Side-chain replacements in an antibody Fv modelled against the nicking enzyme V.NmeDIP

The starting design was an antibody Fv modelled across a largely helical face of the type II nicking enzyme V.NmeDIP, with its CDR-H3 reaching onto the neighbouring strands.

Target sequence: MDRLTPEQRKKCMQSNKSKGTKPELALAKAMWALGLRYRKNSGSIFGKPDFSFKKYKVAVFVDGEFWHGKDWEQRKAEIKGNREFWIAKIERNIRRDMEVTGRLKVEGWAVLRFWSNDVVKNTTCCAEKVRQAVRDKQGLSKFQTREK

Starting design: VH: QVQLVQSGAEVKKPGSSVKVSCKASGGSYSNVTYGWVRQAPGQGLEWVGSVIPILGLKNYARKFQGRVTITADKSSNIAYMELTSLRFEDTAVYYCARREFLFYVRVGSEDNLGKEVWGQGTTVTVSS VL: QSALTQPPSASGSPGQSVTISCTGTYNDVRGLNSASWYQQHAGKVPKLMIFEVNKRPSGVPDRFSGSKSGNTASLTVSGLQAEDEADYYCSSLQDNFIAYVFGGGTKLTVL

Computed backbone of the complex, before any changes:
């Protein structure tokens, strides 16, 4: 049964309105500083990644830990209030995430998914990983050869 | 370190069924796939089917559709493959494999990309 | 409609490089964007050597490398050693992390 407390409802509504959240803004700035020229929230790409590089087929997602089920085995056991609703909701999100990532990869996309906390704590590293994925698509395998 | 231990060899008659088990020694069932792959004597690897236990998602190779059932018991960490209406050509070693699919980029930690563990195999012999 | 074609055999001398091909049909070109390679010594379980075209799991020597061009994935084994003699299988992920196909296998002989 789906009954949220007033506080849970407020948090849920705030979460739904969190456009340009701190992690996404931080990653966007770091990628821009590295010379990456992404598109934000492209509706033409399956799954609507937070950032995309369509020419190179690189898609980037920044996922909140709760909504996307980080450590789901443990978190599923820890849910007390409104269990059936939350389990169904989060498992549907995990299933959707699998579908989106799998289809994009089959279509030749590099798909990078980051946890929001990783982006906040390691912003530059996350941006560098995106840059490397773009370089790999550009056929820059010479980086691997040069390091030999 | 996850290990997979499979049930013992089986000798079966044509038309019967076999159920092979695959027990994992711990490990998470989030973001993993249990796959079943067989290898007939002197032949190559052949995918039979897979399950994603956390979500109960399954897929079977077309050749086995209607004869195979793959399940997973999350509480015991055991995956099962049952093959019915056995034929002589079903004689093979049946492997289970546990694959972690990398959903999230690993930041600032060890490189565990592509982690995959195989069971020791279960020989199923179909003989009259 | 096995979608992946490999040569049945390949050979090379110690120290040389050998490339094993894995060609999909036109309808399977997308599947090779997730190509994997497995090594199997006689009587042993298969071992994942390459995944996602060109990535190596921990513990796989960097003399094993993968690439893709069009509908052909390739495994290159450089600096051949006697222990590289084995069967090699390509595979591809067809959808949703759950459906696979294997190539027919290539027997690599080290001369």
């Amino acid at each position: 049964m789906d009954r949220l407390t007033p506080e849970q409802r407020k948090k849920c509504m705030q979460s739904n309105k969190s456009k340009g959240t701190k992690p996404e803004l931080a990653l966007a700035k770091a990628m821009w500083a590295l010379g990456l020229r992404y598109r934000k929230n492209s509706g033409s790409i399956f799954g609507k990644p937070d950032f995309s590089f369509k020419k190179y087929k690189v898609a980037v997602f920044v996922d909140g830990e709760f909504w996307h089920g980080k450590d789901w085995e443990q978190r599923k056991a820890e849910i007390k209030g409104n269990r059936e609703f939350w389990i169904a909701k989060i498992e549907r999100n995990i299933r959707r995430d699998m579908e989106v990532t799998g289809r994009l990869k089959v279509e030749g996309w590099a798909v990078l998914r980051f946890w929001s906390n990783d982006v906040v704590k390691n912003t530059t590293c996350c941006a560098e990983k995106v840059r490397q994925a773009v370089r790999d698509k550009q056929g820059l395998s010479k980086f691997q050869t040069r390091e030999k | 370190q996850v290990q997979l231990v499979q049930s013992g060899a089986e000798v079966k008659k044509p038309g019967s069924s076999v159920k092979v088990s695959c027990k994992a020694s711990g490990g998470s069932y989030s973001n993993v796939t249990y796959g079943w792959v067989r290898q007939a004597p002197g032949q190559g690897l052949e995918w039979v089917g897979s399950v994603i236990p956390i979500l109960g998602l399954k897929n079977y190779a077309r050749k086995f559709q209607g004869r195979v059932t793959i399940t997973a018991d999350k509480s015991s960490n055991i995956a099962y493959m049952e093959l019915t209406s056995l034929r002589f050509e079903d004689t093979a070693v049946y492997y289970c494999a546990r694959r972690e699919f990398l959903f999230y980029v690993r930041v600032g930690s060890e490189d565990n990309l592509g982690k995959e563990v195989w069971g020791q195999g279960t020989t199923v012999t179909v003989s009259s | 409609q096995s979608a992946l074609t490999q040569p049945p055999s390949a050979s090379g001398s110690p120290g040389q490089s050998v490339t094993i091909s894995c060609t999909g049909t036109y309808n399977d070109v997308r599947g090779l964007n997730s190509a994997s390679w497995y090594q199997q010594h006689a009587g042993k379980v298969p071992k994942l050597m390459i995944f996602e075209v060109n990535k190596r799991p921990s513990g796989v020597p960097d003399r094993f490398s993968g690439s893709k061009s069009g509908n052909t994935a390739s495994l290159t084994v450089s600096g051949l050693q006697a222990e590289d003699e084995a069967d090699y299988y390509c595979s591809s992920l067809q959808d949703n992390f759950i459906a696979y196909v294997f190539g027919g296998g290539t027997k690599l002989t080290v001369l």

Numbering is sequential along each chain. Binder residues are prefixed VH or VL, and all others belong to the target. Every structure and every effect on binding described here was predicted by computation, and none was measured.

CDR-H1 and CDR-H2 met the target around Trp72, Glu73 and the helix from Glu91 to Met98. CDR-H3 ran from Met98 past Asp63 and the Leu112–Trp115 strand to Lys129, while VL covered Met98 to Gly108 and formed a salt bridge from VL Glu52 to Lys105. Each mutant was made from the current lead, initially this design, and compared with it.

(1) VH F101V and VL N33H replaced a ring lying against Met98 and an amide that hydrogen-bonded to the Val106 backbone and touched Gly108. The predicted interaction with the target suffered greatly. VH Val101 found no steady partner, VL His33 only grazed Lys105, and the Fv moved, breaking the hydrogen bond from VH Tyr104 to Asp63. Either loss could have unseated it.

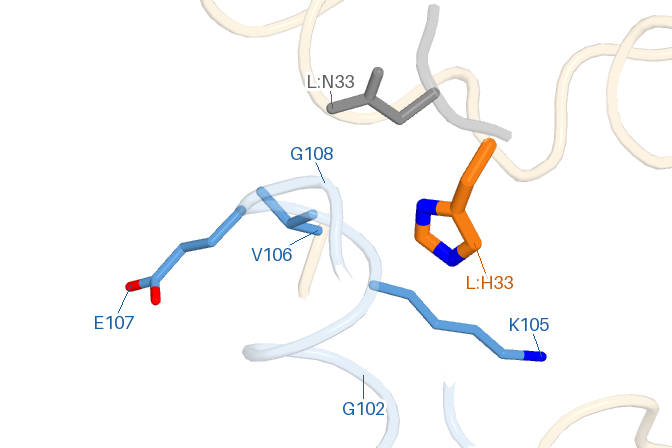
VL N33H beside target Lys105, Val106 and Gly108, with the old side chain gray, the new one orange and target residues blue. In every panel, a dashed line is a polar contact in that particular model; the description keeps to bonds found in a majority of the models.

(2) VL Q94V and D95K altered two CDR-L3 residues that only brushed Val106. With both in place, the modelled target was engaged about as well as by the current lead. The new side chains stayed just as peripheral, which probably explains why even a charge reversal was tolerated.

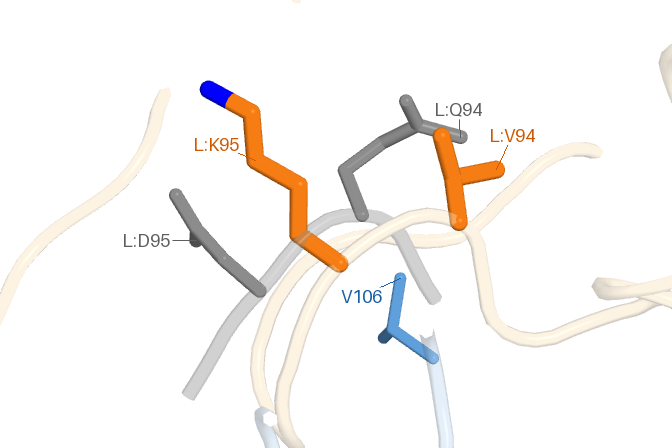
VL Q94V and D95K with target Val106.

(3) VL R30G removed a CDR-L1 side chain that rested against Val106. The replacement produced weaker predicted binding. Glycine made no lasting contact, and although VL Leu32 reached Val106, VL Asn33 lost its hydrogen bond there and its contact with Gly108. A long side chain at this position may both cover the valine and steady the loop.

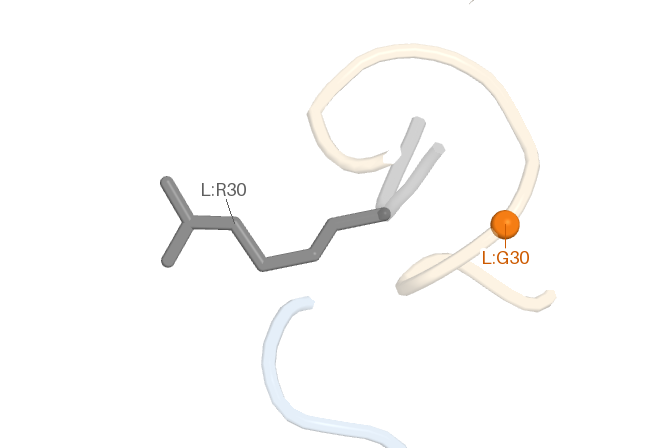
VL R30G, with the old binder superposed on the new pose.

(4) VH Y104F and V105F changed the middle of CDR-H3. The tyrosine had hydrogen-bonded to Asp63 and lain against Arg113, Phe114 and Trp115; the valine had touched Leu112, Phe114 and Lys129 and paired its backbone with Arg113. The pair was expected to weaken binding. In an altered pose, VH Phe104 moved to Ile94 and Met98, and VH Phe105 scarcely reached Arg113. The missing hydroxyl, the added bulk or both may have pulled the loop off the strand.

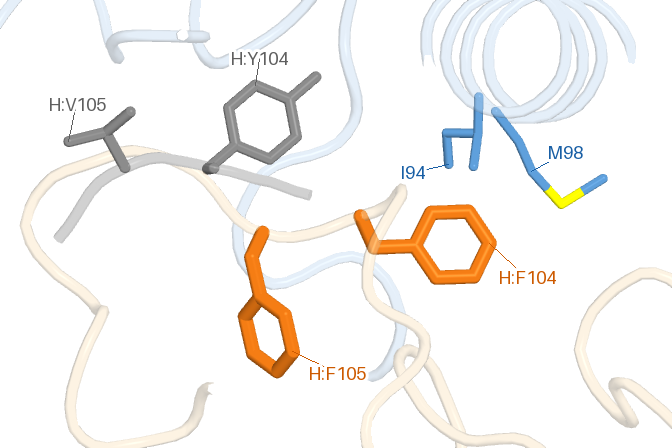
VH Y104F and V105F with target Ile94 and Met98, the old binder superposed on the new pose.

(5) VH F103L and VL R30K replaced a ring contacting Met98 and Thr101 and the arginine beside Val106. The computed interaction benefited, and this mutant became the current lead. VH Leu103 kept the ring's partners and added Asp97 and Arg113, VL Lys30 still covered Val106, and VH Tyr104 gained a hydrogen bond to Asp97. Leucine may fit better between helix and strand, although neither replacement was tested alone.

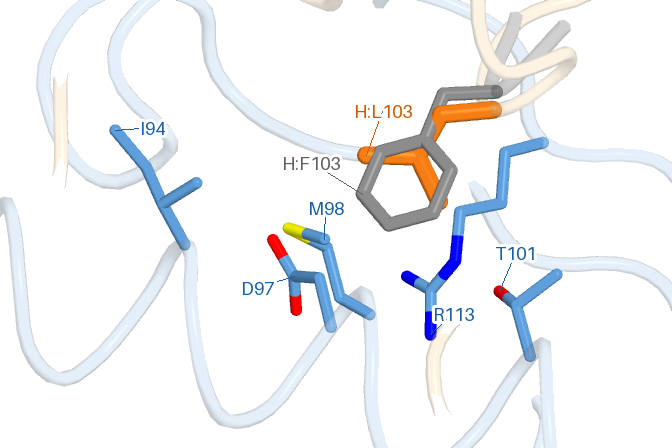
VH F103L among target Asp97, Met98, Thr101 and Arg113.

(6) VH L103Y and Y104M exchanged that leucine, between Met98 and Arg113, and the tyrosine bonded to Asp63 and Asp97. The mutant was predicted to engage the target less well than the current lead. VH Tyr103 retained only Thr101. VH Met104 still lay against Asp63, Arg113 and Trp115 but could not donate hydrogen bonds to the carboxylates, so poorer fit and lost polar pairing were both plausible causes.

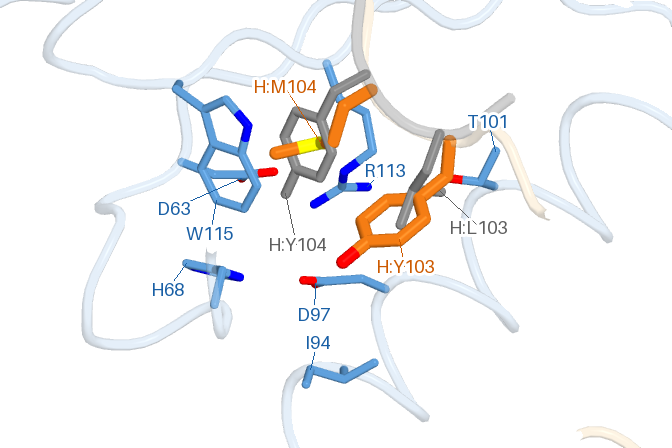
VH L103Y and Y104M near target Asp63, Asp97, Thr101, Arg113 and Trp115.

(7) VL N96G removed a CDR-L3 side chain that touched Glu99 in the current lead. The result was essentially unaltered binding in the model. Glycine made only glancing contact with Gly102 and Val106, suggesting that the Glu99 contact had contributed little.

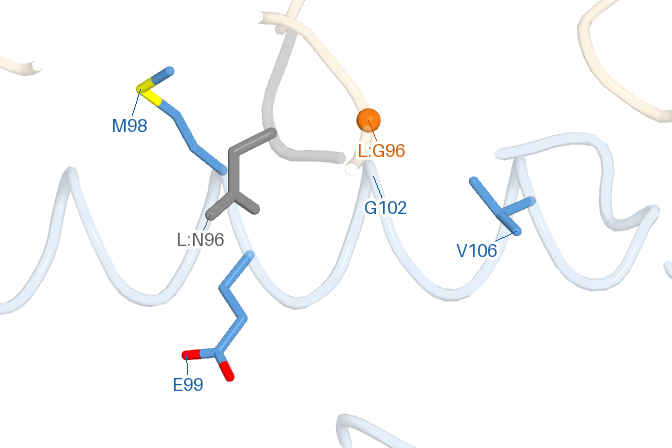
VL N96G near target Glu99, Gly102 and Val106.

(8) VH R106E and D111Y replaced an arginine that skimmed Lys129 and an aspartate that formed a salt bridge with it. Together they were expected to leave binding about the same. VH Glu106 stayed marginal, VH Tyr111 had no stable contact, and the backbone hydrogen bond between VH Ser109 and Lys129 disappeared. Such polar contacts may be worth little where water competes for them.

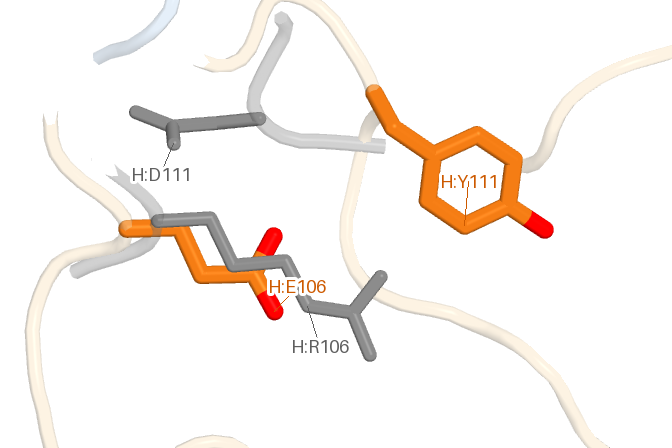
VH R106E and D111Y, with the old binder superposed on the new pose.

(9) VH L103I and Y104I put isoleucine in place of both the leucine against Met98 and Thr101 and the tyrosine bonded to the target's aspartates. The modelled interaction suffered severely. The Fv repositioned, with VH Ile104 taking over the leucine's site and VH Ile103 making a backbone hydrogen bond to Lys105. The loop had apparently slipped by a residue, perhaps because isoleucine branches close to the backbone and offers the aspartates no partner.

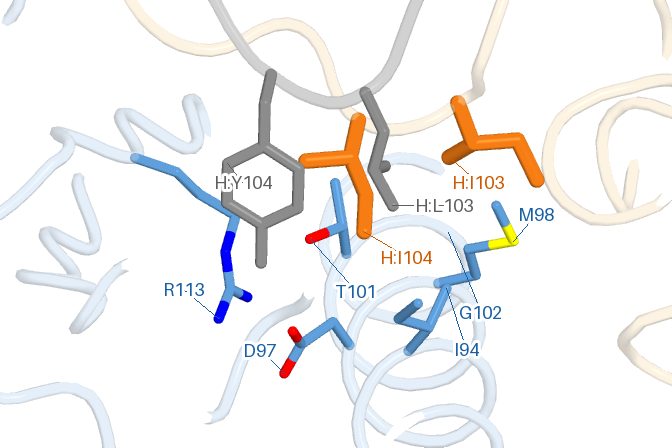
VH L103I and Y104I near target Asp97, Met98, Thr101 and Arg113, the old binder superposed on the new pose.

(10) VH Y29K and VL F97H changed a tyrosine that touched Glu73, also bonding to it through the backbone, and a ring spanning Met98 and Thr101. With these in place, predicted engagement was poorer than for the current lead. VH Lys29 preserved the Glu73 contacts, whereas VL His97 kept only Met98. A smaller, more polar ring may cover this patch less well, but the replacements were not separated.

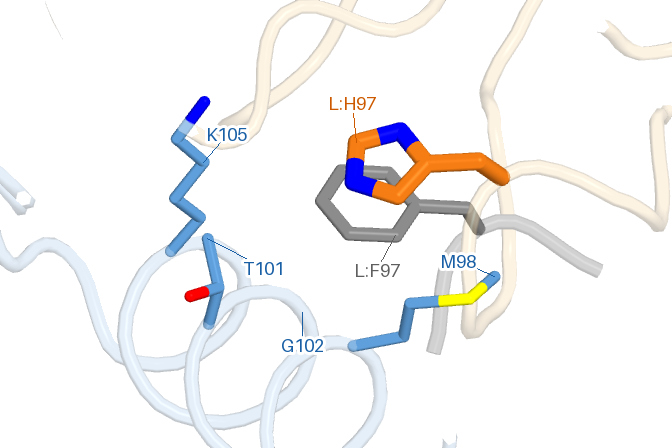
VL F97H beside target Met98 and Thr101.

(11) VL S34I enlarged a CDR-L1 residue that had hardly reached Lys105 and Val106. It produced tighter predicted binding and was carried forward into the current lead. Isoleucine settled against both residues, probably burying the valine and the aliphatic stem of the lysine. The gain came despite the loss of the bonds from VH Ser109 and VH Asp111 to Lys129.

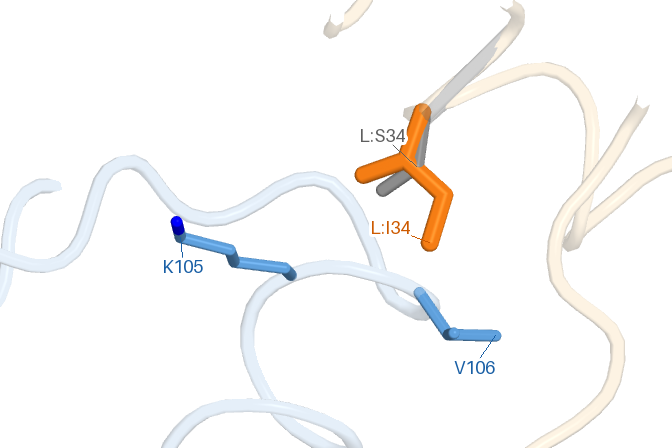
VL S34I beside target Lys105 and Val106.

(12) VH L55Y replaced a CDR-H2 leucine that lay along Glu91, Ile94 and Arg95, with a backbone hydrogen bond to the arginine. The expectation from the model was little change in binding. Tyrosine kept Ile94 and traded the other partners for Trp72 and Met98, so one set of contacts appeared to compensate for the other.

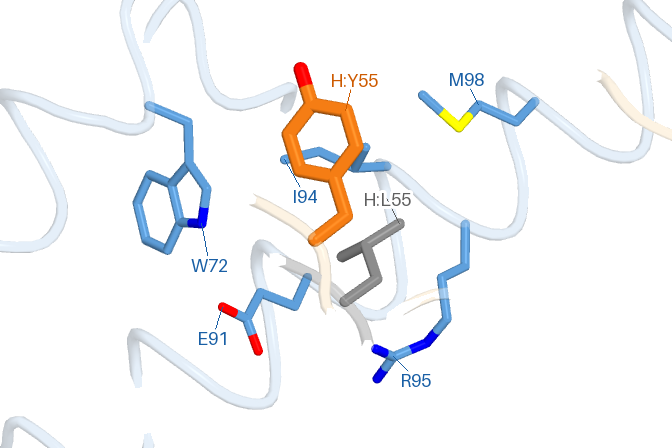
VH L55Y among target Trp72, Glu91, Ile94, Arg95 and Met98.

(13) VH F101L exchanged the ring against Met98 for an aliphatic side chain. The computed interaction suffered markedly. Leucine still touched Met98, but the Fv was displaced, VH Leu103 left Thr101 and VH Tyr104 left Asp63. Valine here had also accompanied a displaced pose, so the phenylalanine may brace CDR-H3 in a way that smaller side chains cannot.

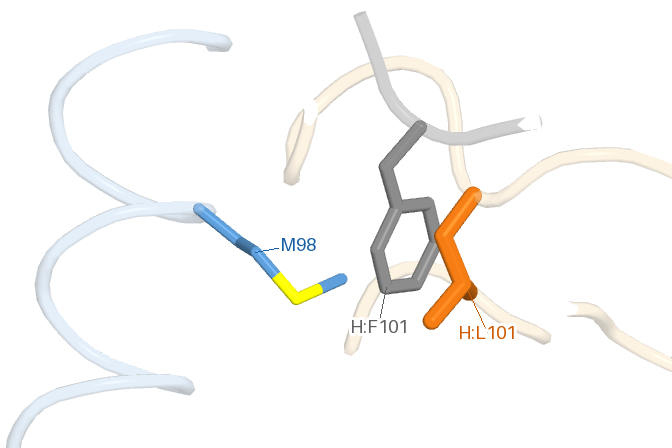
VH F101L beside target Met98.

(14) VH I54M and S109G altered an isoleucine against Trp72 and a serine that by then had no persistent contact. The modelled target was engaged better than by the current lead, which this mutant succeeded. Methionine still met Trp72 and glycine touched nothing steadily, so the contacts did not explain the gain or assign it to either replacement.

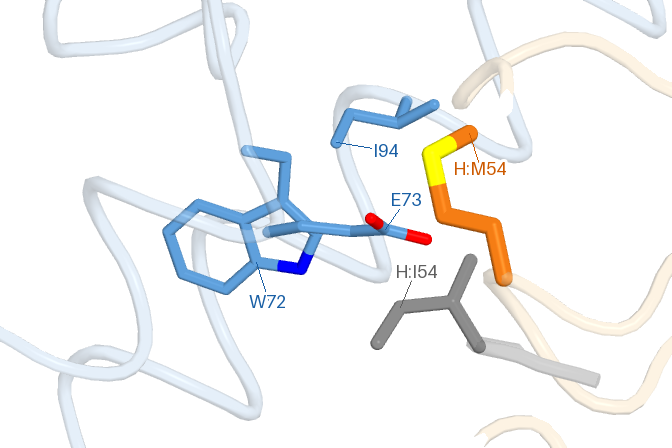
VH I54M near target Trp72, Glu73 and Ile94.

(15) VH V107P and G108R changed a valine against Asp118, Asn122 and Cys125 and a glycine just within reach of Met13. They yielded much the same predicted binding. Proline exchanged Cys125 for Cys126, while arginine lay against Met13 and Cys125 and hydrogen-bonded to Asn122. The cost of ordering a long, charged side chain may have offset its new contacts.

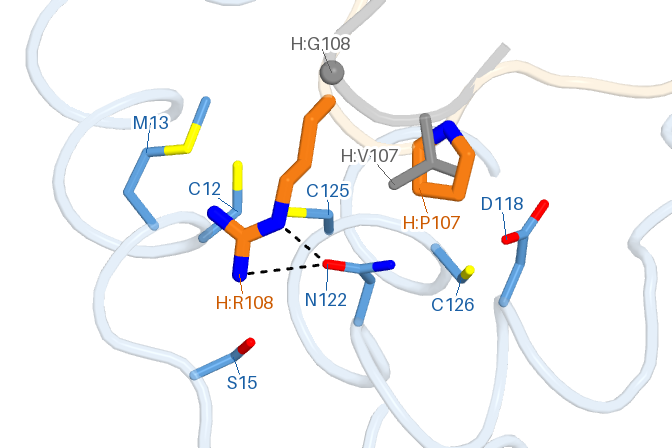
VH V107P and G108R near target Met13, Asp118, Asn122, Cys125 and Cys126.

(16) VH G108R and VL D95E combined the replacement of that glycine near Met13 with a change to an aspartate lacking any steady partner. Binding was expected to remain roughly unchanged. VH Arg108 again bonded to Asn122 and VL Glu95 merely brushed Val106, consistent with both positions being peripheral.

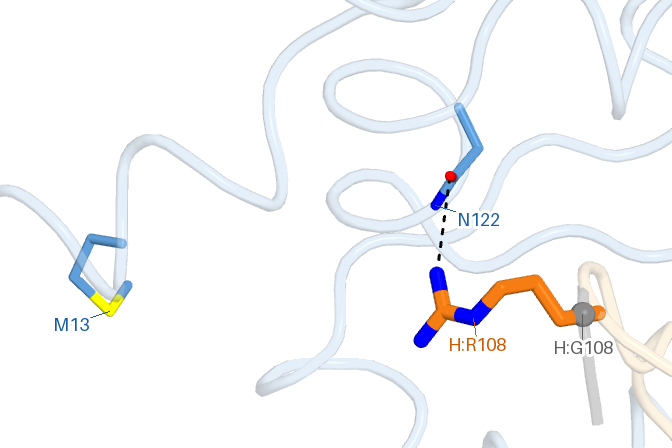
VH G108R with target Met13 and Asn122.

The best design overall was mutant 14, carrying VH I54M, F103L and S109G with VL R30K and S34I. Its interface was modelled with confidence, and its predicted binding was far better than that of the starting design.

Final design: VH: QVQLVQSGAEVKKPGSSVKVSCKASGGSYSNVTYGWVRQAPGQGLEWVGSVIPMLGLKNYARKFQGRVTITADKSSNIAYMELTSLRFEDTAVYYCARREFLLYVRVGGEDNLGKEVWGQGTTVTVSS VL: QSALTQPPSASGSPGQSVTISCTGTYNDVKGLNIASWYQQHAGKVPKLMIFEVNKRPSGVPDRFSGSKSGNTASLTVSGLQAEDEADYYCSSLQDNFIAYVFGGGTKLTVL

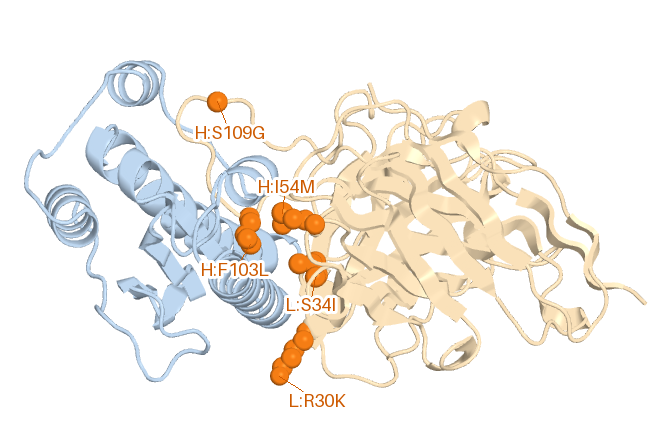
The whole final complex, with the target pale blue, the binder pale orange and side chains differing from the start as orange spheres.

The predictions favored a binder that covered the target's helix from Met98 to Val106 with nonpolar surface while holding CDR-H3 against the adjacent strand. Around Met98 and Thr101 they favored phenylalanine at VH 101 and VL 97 and leucine at VH 103. Asp63 and Asp97 were best served by VH Tyr104, with its hydrogen-bonding hydroxyl, next to a compact VH Val105 pairing with the Arg113 backbone. At Lys105 and Val106, the preference was for hydrophobic VL Ile34, a long side chain at VL 30 and the hydrogen bond from VL Asn33. Only the preferences at VH 101, VL 30 and VL 34 rested on single replacements.

Near Trp72 and Ile94, the models accepted methionine at VH 54 and leucine or tyrosine at VH 55, while changes at VL 94–96 and added bonds to Asn122 brought no clear gain. The predictions argued against shrinking VH Phe101, placing glycine at VL 30, making VL 97 more polar, or giving up VH Tyr104, whose loss accompanied weaker modelled binding in every combination tried.